# Antibody variants against a halobacterial NifU C-terminal domain protein

A tryptophan on a β-strand marked one side of the site examined on the target, the NIF system FeS cluster assembly NifU C-terminal domain-containing protein from Halobacteria. From there the site ran across neighbouring strands to a helical surface. The binder was an antibody Fv. All structures and outcomes were computed, with each verdict resting on a predicted interface and none on an experiment.

Target sequence: MEADTSTTSNRASEDVDALLEEVASFLRRNFPQIAMHGGNAAIQDLDPESGEVWIQLSGACGGCGISPMTTQAIQSRLPMEIDDITEVHIHTV

Starting design: VH: QVQLVQSGAEVKKPGSSVKVSCKASGYTFTLYEIHWVRQAPGQGLEWMGIINRLFNVTYYNQRFKGRVTITADESTSTAYMELSSLRSEDTAVYYCARTSPYGGALAYWGQGTLVTVSS VL: DIVMTQTPLSLSVTPGQPASISCRSSQSLQLSPNIYLLHWYLQKPGQSPQLLIYKASERYSGVPDRFSGSGSGTDFTLKISRVEAEDVGVYYCMQSLVLPNTFGQGTKLEIK

Structure prediction before any mutation:
Amino acid sequence: MEADTSTTSNRASEDVDALLEEVASFLRRNFPQIAMHGGNAAIQDLDPESGEVWIQLSGACGGCGISPMTTQAIQSRLPMEIDDITEVHIHTV
Amino acid sequence: QVQLVQSGAEVKKPGSSVKVSCKASGYTFTLYEIHWVRQAPGQGLEWMGIINRLFNVTYYNQRFKGRVTITADESTSTAYMELSSLRSEDTAVYYCARTSPYGGALAYWGQGTLVTVSS
Amino acid sequence: DIVMTQTPLSLSVTPGQPASISCRSSQSLQLSPNIYLLHWYLQKPGQSPQLLIYKASERYSGVPDRFSGSGSGTDFTLKISRVEAEDVGVYYCMQSLVLPNTFGQGTKLEIK
Repeated sequence: MEADTSTTSNRASEDVDALLEEVASFLRRNFPQIAMHGGNAAIQDLDPESGEVWIQLSGACGGCGISPMTTQAIQSRLPMEIDDITEVHIHTV
Repeated sequence: QVQLVQSGAEVKKPGSSVKVSCKASGYTFTLYEIHWVRQAPGQGLEWMGIINRLFNVTYYNQRFKGRVTITADESTSTAYMELSSLRSEDTAVYYCARTSPYGGALAYWGQGTLVTVSS
Repeated sequence: DIVMTQTPLSLSVTPGQPASISCRSSQSLQLSPNIYLLHWYLQKPGQSPQLLIYKASERYSGVPDRFSGSGSGTDFTLKISRVEAEDVGVYYCMQSLVLPNTFGQGTKLEIK
């Protein structure tokens, strides 16, 4: 009755959602300053097998950059706090 | 499972506004962005805008020159698109669509809402 | 804005024969090595669009294996190895690398 292979695709989707929720929660809790300065963050891609995530950060008003310290903090802390994340790719625009 | 159910068809007069709703179910509403896309009769798909669910930041296609307002209500898992100062060329089917973790591909689409603008 | 150009705009195919649709972008759609944010949709008559191929070459769940995508950089191709009657509709490419996201003009596929 453990034909869990038939439910593997649904479970893989739910596992991806859970991992995305962890990443999203991490960003909201630890980096609210992104939004406070009128910036934005978006998860562009996630590879659950490799644990790689691609995050786009944008600053306010098309000329304001995101601090390099913010990008470095996300890149170092996200893998430390979320076991299934191995590497974070940050693209600032 | 994942479903996006849109409000019904509307007939509007030029100069008025329309607000289309998109109720989401089957997933955690705040994990994925809702995009709005329209299609005039016999025409292609035209991207209108989004509201980013992580920080609730909006982006609108400049073609609409500030006539579009996109909002979301987390308590009802519903996204809204309002188009103001309607013209006859705004007659179209309006879709909501949800992103995915697959590079932002739009994996789920609502059924579409026909908005007819005529005098 | 990234301009997406599809060719041909219309295709008429005998059932069982292959079909090929090209999409070209005005800028590279590369997110990272081997990752291109280019997606293909099919809109069947009277229906909402449905996702077929994501990230240039990955088949979405439930999509028949006669559909395949390829390409890199600015040039992408959707292929149908053997066209069936249910494949009728309009095919769109879309880029999700930058905002605003943009679609190609569409390619209408008909059976003759």

Binder residues carry the prefix H: (heavy chain) or L: (light chain), and target residues carry none. Numbering is sequential along each chain. Each variant was built on and compared with the baseline, the best design up to that point.

## CDR-H1 and CDR-H2 at the helices and adjoining strand

Against the target, the H:p.Leu54Arg variant was predicted to perform far worse than the baseline. In CDR-H2, H:Leu54 had rested against Ala24, Leu27, Arg28 and Ala41, with its backbone hydrogen-bonded to Arg28. The variant could not be placed reliably, but a long, positive side chain plausibly suited neither these nonpolar neighbours nor the like charge of Arg28.

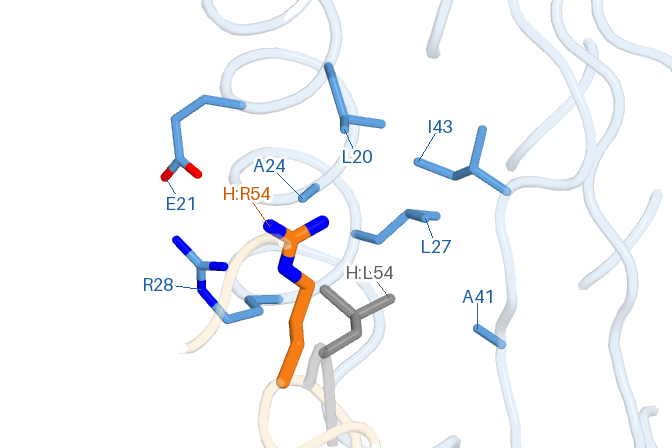
H:p.Leu54Arg near Ala24, Leu27, Arg28 and Ala41, with the old side chain gray, the new one orange and target residues blue. Dashes in these pictures mark polar contacts in a single prediction; a bond that most other predictions lack is treated as absent in the text.

The H:p.Leu31Tyr + H:p.Asn52Phe variant performed far worse than the baseline in the prediction. H:Leu31 in CDR-H1 had lain against Asp17, Leu20 and Glu21, while H:Asn52 in CDR-H2 had hydrogen-bonded to Asn40 and the Ala41 backbone. No dependable arrangement emerged for the variant. Either ring may have crowded the interface, and their effects could not be separated.

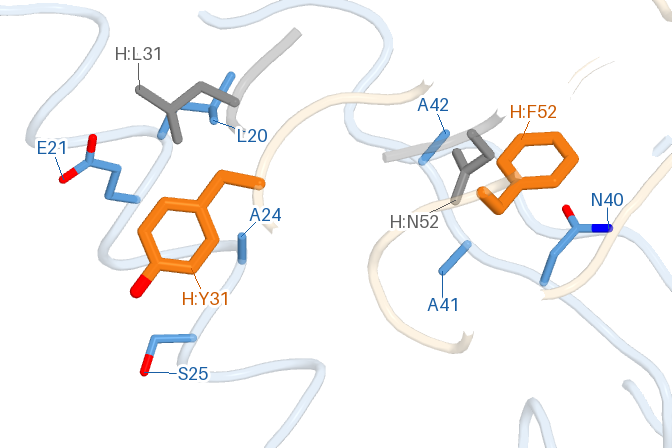
H:p.Leu31Tyr + H:p.Asn52Phe with target Leu20, Glu21, Asn40 and Ala41.

The modelled complex suggested that H:p.Val57Asn left binding essentially unchanged, and the baseline was retained. This CDR-H2 position traded packing against Asn40 for contact with Gly38 and a hydrogen bond to the Gly39 backbone. H:Phe55 also reached Leu27, but backbone hydrogen bonds from H:Pro101 to Leu46 and from L:Leu97 to Gln44 disappeared, perhaps cancelling the gains.

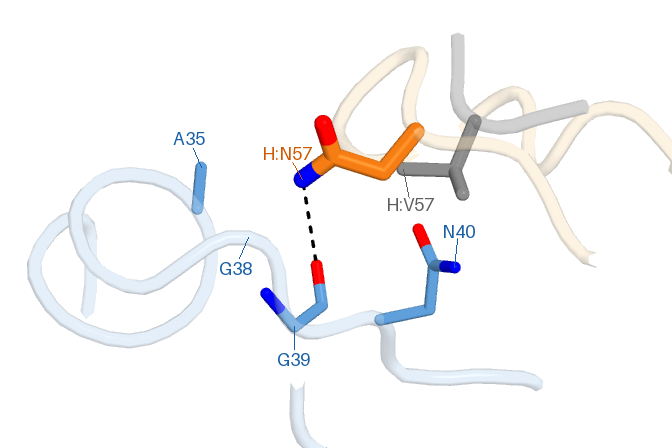
H:p.Val57Asn beside target Gly38, Gly39 and Asn40.

In terms of predicted binding, H:p.Phe55Tyr was a large improvement and became the baseline. The CDR-H2 phenylalanine had contacted Ile34, Ala35, Asn40 and Ala41. Tyrosine kept all but Asn40 and hydrogen-bonded to the backbone of Leu27 and Phe31, while L:Leu31 exchanged contact with His91 for Gln44. In this background, the hydroxyl may have helped by engaging polar main-chain groups beside a nonpolar patch.

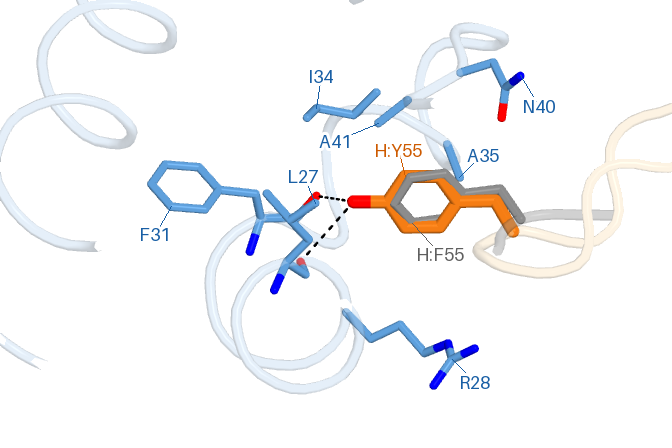
H:p.Phe55Tyr among target Leu27, Phe31, Ile34, Ala35 and Ala41.

## The light-chain loops and the Ile34–Ala35 patch

The L:p.Ile35Tyr variant's predicted affinity sank far below the baseline. L:Ile35 in CDR-L1 had leaned on Trp54, and tyrosine kept that contact while adding packing and a hydrogen bond with Asp45. However, the binder shifted, rearranging its contacts around Gln44 and losing the hydrogen bond between L:Ser32 and Trp54. Accommodating the larger ring probably cost more than its new contacts returned.

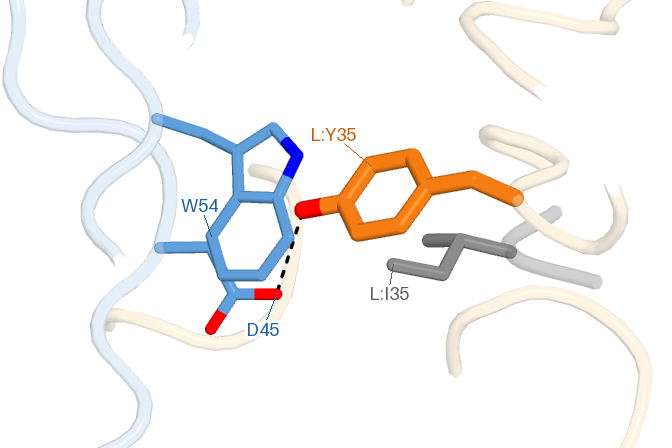
L:p.Ile35Tyr next to target Asp45 and Trp54.

Against the target, the H:p.Tyr55Arg + L:p.Leu97Ile variant was predicted to perform far worse than the baseline. It removed the ring lying against Ile34, Ala35 and Ala41 and altered a CDR-L3 residue whose backbone had hydrogen-bonded to Gln44 and Gln56. The resulting structure was too uncertain to interpret. Loss of the ring was a plausible cause, although neither replacement was tested alone.

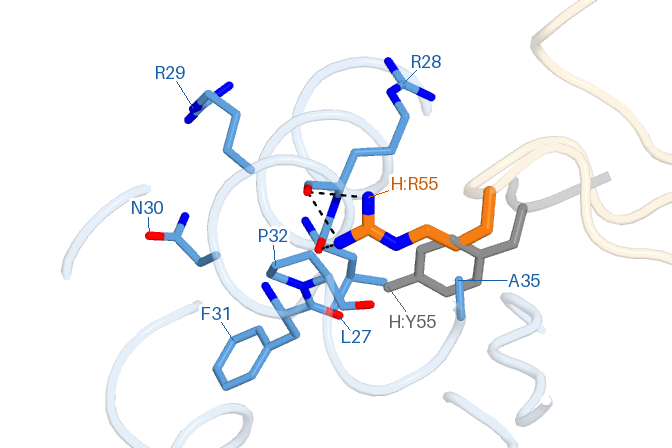
H:p.Tyr55Arg with target Leu27, Arg28, Phe31 and Ala35.

The H:p.Tyr55Asp variant performed far worse than the baseline in the computed comparison. Aspartate touched only Ala35, giving up Ile34, Ala41 and the hydrogen bonds to Leu27 and Phe31. It was probably too short to span the patch, and its charge was a poor match for nonpolar surroundings.

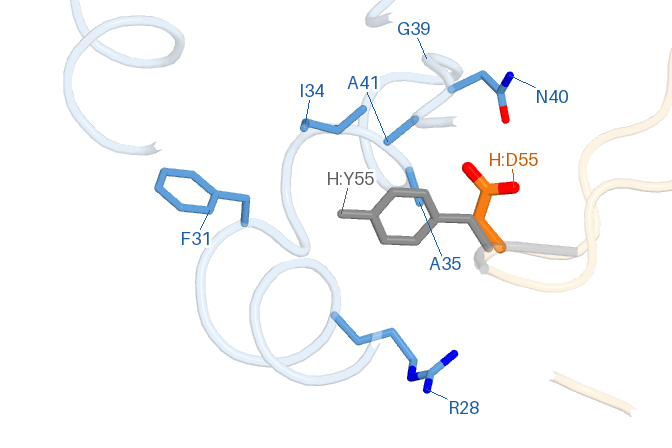
H:p.Tyr55Asp near target Phe31, Ile34, Ala35 and Ala41.

## Around Ile43, Gln44 and Asp17

The modelled complex suggested that H:p.Leu54Ile tightened binding, and this variant became the baseline. Isoleucine preserved the leucine's contacts with Ala24 and Leu27 and its backbone hydrogen bond to Arg28, and it additionally reached Ile43. Moving the branch point appeared to improve the fit while keeping the size and hydrophobic character of the side chain.

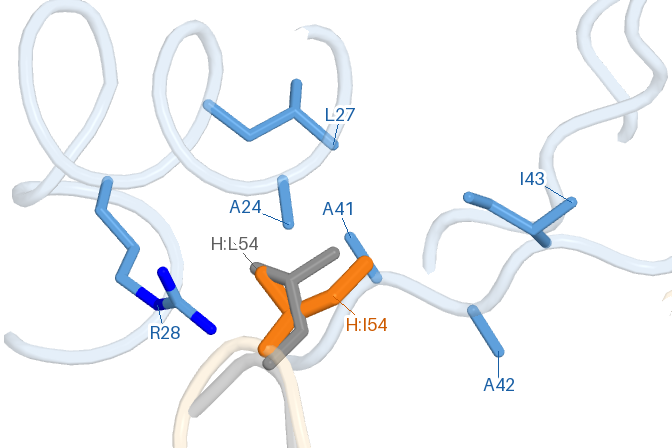
H:p.Leu54Ile among target Ala24, Leu27, Arg28 and Ile43.

In terms of predicted binding, H:p.Arg53Phe + H:p.Gly104Asn was an improvement over the baseline, and both replacements were carried forward. In CDR-H2, H:Arg53 had hydrogen-bonded to Arg28 through its backbone, whereas phenylalanine only grazed that residue. In CDR-H3, the glycine's marginal contact with Gln44 gave way to an asparagine hydrogen bond with the Ile43 backbone. H:Ile54 also exchanged Ala24 for Ala41, and H:Asn52 eased away from Asn40. The new bond or the removal of positive charge near Arg28 could have helped, but neither replacement was isolated.

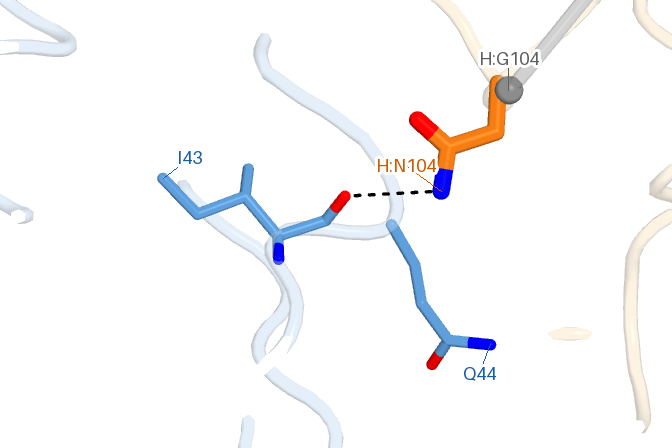
H:p.Gly104Asn beside target Ile43 and Gln44.

The H:p.Tyr32Lys variant's predicted affinity stayed about level with the baseline, which was kept. The CDR-H1 tyrosine had hydrogen-bonded to Asp17 and lain against both Asp17 and Leu20. Lysine retained only Leu20 and formed no salt bridge with Asp17. H:Pro101 moved its contact from Val16 to Leu20, and H:Ile54 lost Ala41. The bond to Asp17 therefore seemed dispensable.

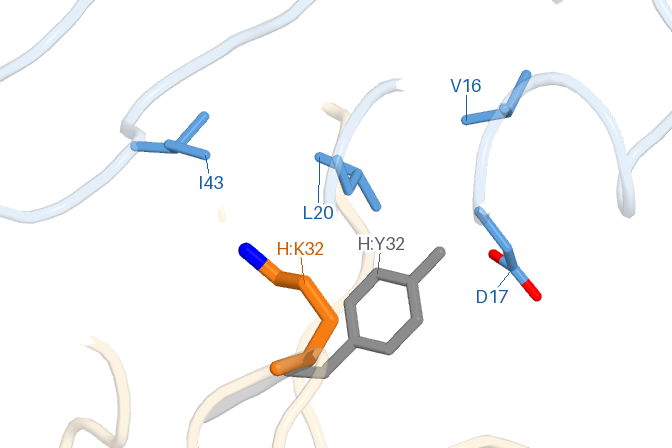
H:p.Tyr32Lys with target Val16, Asp17 and Leu20.

Against the target, the L:p.Leu97Asp variant was predicted to perform on par with the baseline and was not adopted. Both residues hydrogen-bonded to Gln44 and Gln56 through their backbone, which probably explained why such different side chains were tolerated.

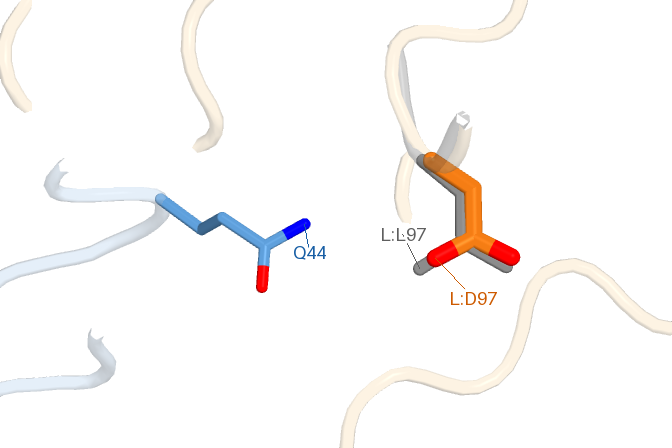
L:p.Leu97Asp next to target Gln44.

## CDR-H2 and CDR-H3 along the Asn40–Leu46 strand

The H:p.Tyr55Phe variant performed on par with the baseline in the prediction, so tyrosine stayed. Phenylalanine lost the hydrogen bonds to Leu27 and Phe31 but kept the ring's contacts with Leu27, Arg28, Ile34, Ala35, Asn40 and Ala41. This packing was broader than in the starting design and may have made the hydroxyl unnecessary, although the contacts did not fully explain the contrast with its earlier large effect.

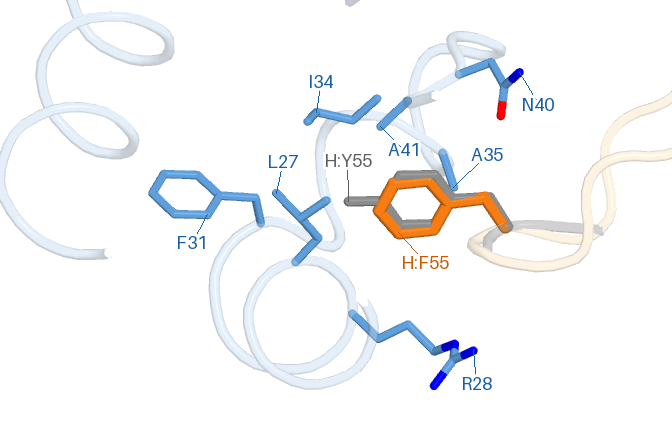
H:p.Tyr55Phe among target Leu27, Arg28, Phe31, Ile34 and Ala35.

The modelled complex suggested that H:p.Asn52Ser did not appreciably change binding, and the baseline stood. The asparagine by now only brushed Asn40, Ala41 and Ala42, whereas serine hydrogen-bonded to Asn40. Nearby, H:Ile54 regained Ala24 but lost Ala41 and its backbone bond to Arg28, suggesting a roughly even exchange.

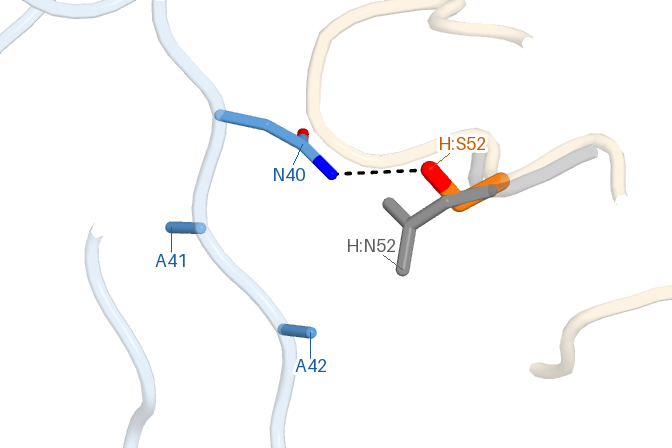
H:p.Asn52Ser beside target Asn40, Ala41 and Ala42.

In terms of predicted binding, H:p.Tyr55Asp + H:p.Pro101Ala was a large step backward from the baseline. Aspartate again contacted only Ala35. In CDR-H3, alanine kept the proline's main-chain hydrogen bond with Leu46 but no longer reached Val16. Contacts with Pro48 and His91 were lost elsewhere, although H:Asn52 gained hydrogen bonds. Aspartate alone had been very damaging in an earlier baseline and could have accounted for the result, leaving the alanine's share unknown.

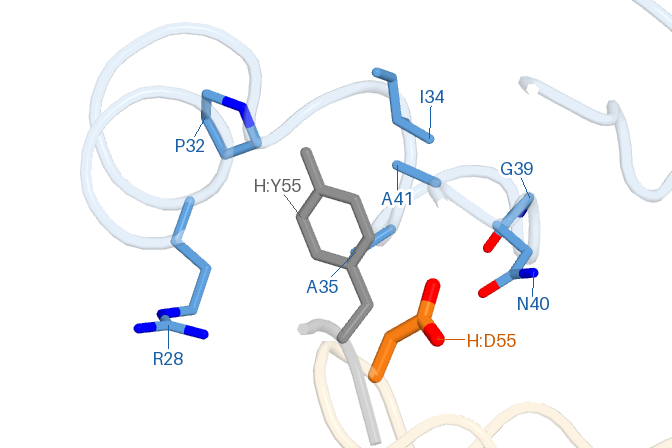
H:p.Tyr55Asp near target Ile34, Ala35, Asn40 and Ala41.

The H:p.Asn104Arg variant's predicted affinity remained about level with the baseline, and it was not carried forward. The hydrogen bond to the Ile43 backbone gave way to a main-chain bond with Gln44 and a side-chain bond to Gln56. H:Ile54 lost Ile43, and H:Pro101 traded Val16 for Leu20 and Leu46. The position appeared to accept different polar side chains with different partners.

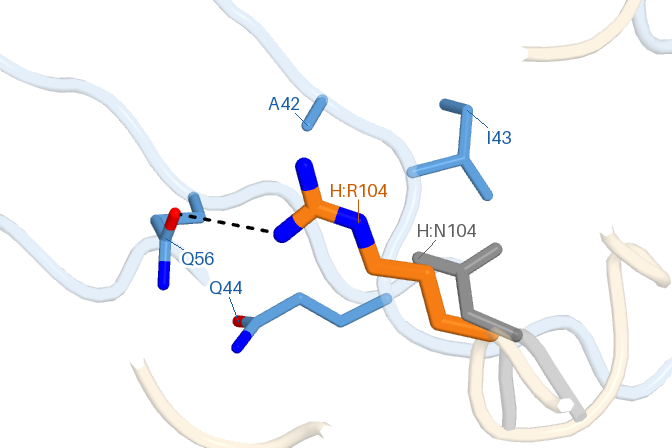
H:p.Asn104Arg with target Ile43, Gln44 and Gln56.

## The whole interface

The best design overall carried H:p.Arg53Phe + H:p.Leu54Ile + H:p.Phe55Tyr + H:p.Gly104Asn. It was predicted to bind far better than the starting design, and its interface was modelled with confidence.

Final design: VH: QVQLVQSGAEVKKPGSSVKVSCKASGYTFTLYEIHWVRQAPGQGLEWMGIINFIYNVTYYNQRFKGRVTITADESTSTAYMELSSLRSEDTAVYYCARTSPYGNALAYWGQGTLVTVSS VL: DIVMTQTPLSLSVTPGQPASISCRSSQSLQLSPNIYLLHWYLQKPGQSPQLLIYKASERYSGVPDRFSGSGSGTDFTLKISRVEAEDVGVYYCMQSLVLPNTFGQGTKLEIK

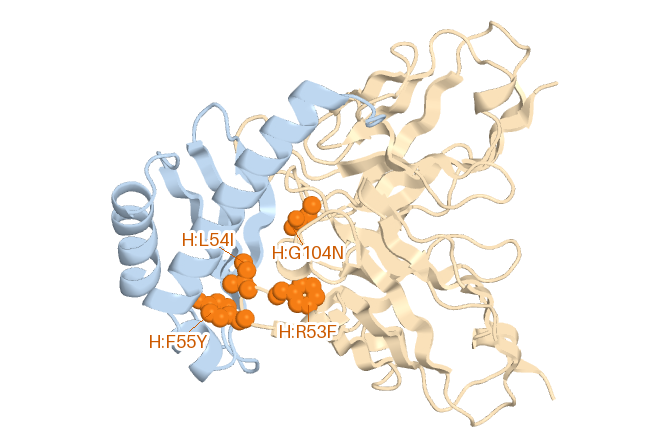
The final complex, with the target pale blue, the binder pale orange and side chains that differ from the start shown as orange spheres.

The predictions favoured a binder anchored by CDR-H2 on the largely nonpolar surface formed by Leu27, Ile34, Ala35, Ala41 and Ile43. They called for a branched hydrophobic residue at H:54, with isoleucine ahead of leucine, and an aromatic ring at H:55, where tyrosine far exceeded phenylalanine in one background and matched it in another. Phenylalanine at H:53 and asparagine at H:104 were favoured as a pair, and arginine served about equally at H:104.

Along the strand, the favoured design kept main-chain hydrogen bonds from H:Pro101 to Leu46 and from H:Gly103 to Gln44. L:Leu31, L:Ser32 and L:Ile35 gathered around Trp54, and L:Lys55 formed a salt bridge with Asp45, although most of these contacts were not tested individually. H:32, H:52, H:57 and L:97 each tolerated a polar or charged replacement without gain.

The predictions disfavoured arginine at H:54, aspartate at H:55 and tyrosine at L:35. Arginine at H:55 and aromatic rings at H:31 and H:52 also warranted caution, though they were seen only in paired replacements. Overall, side chains that fitted the nonpolar surface and preserved the binder's orientation were favoured, and an added hydrogen bond did not by itself assure better predicted binding.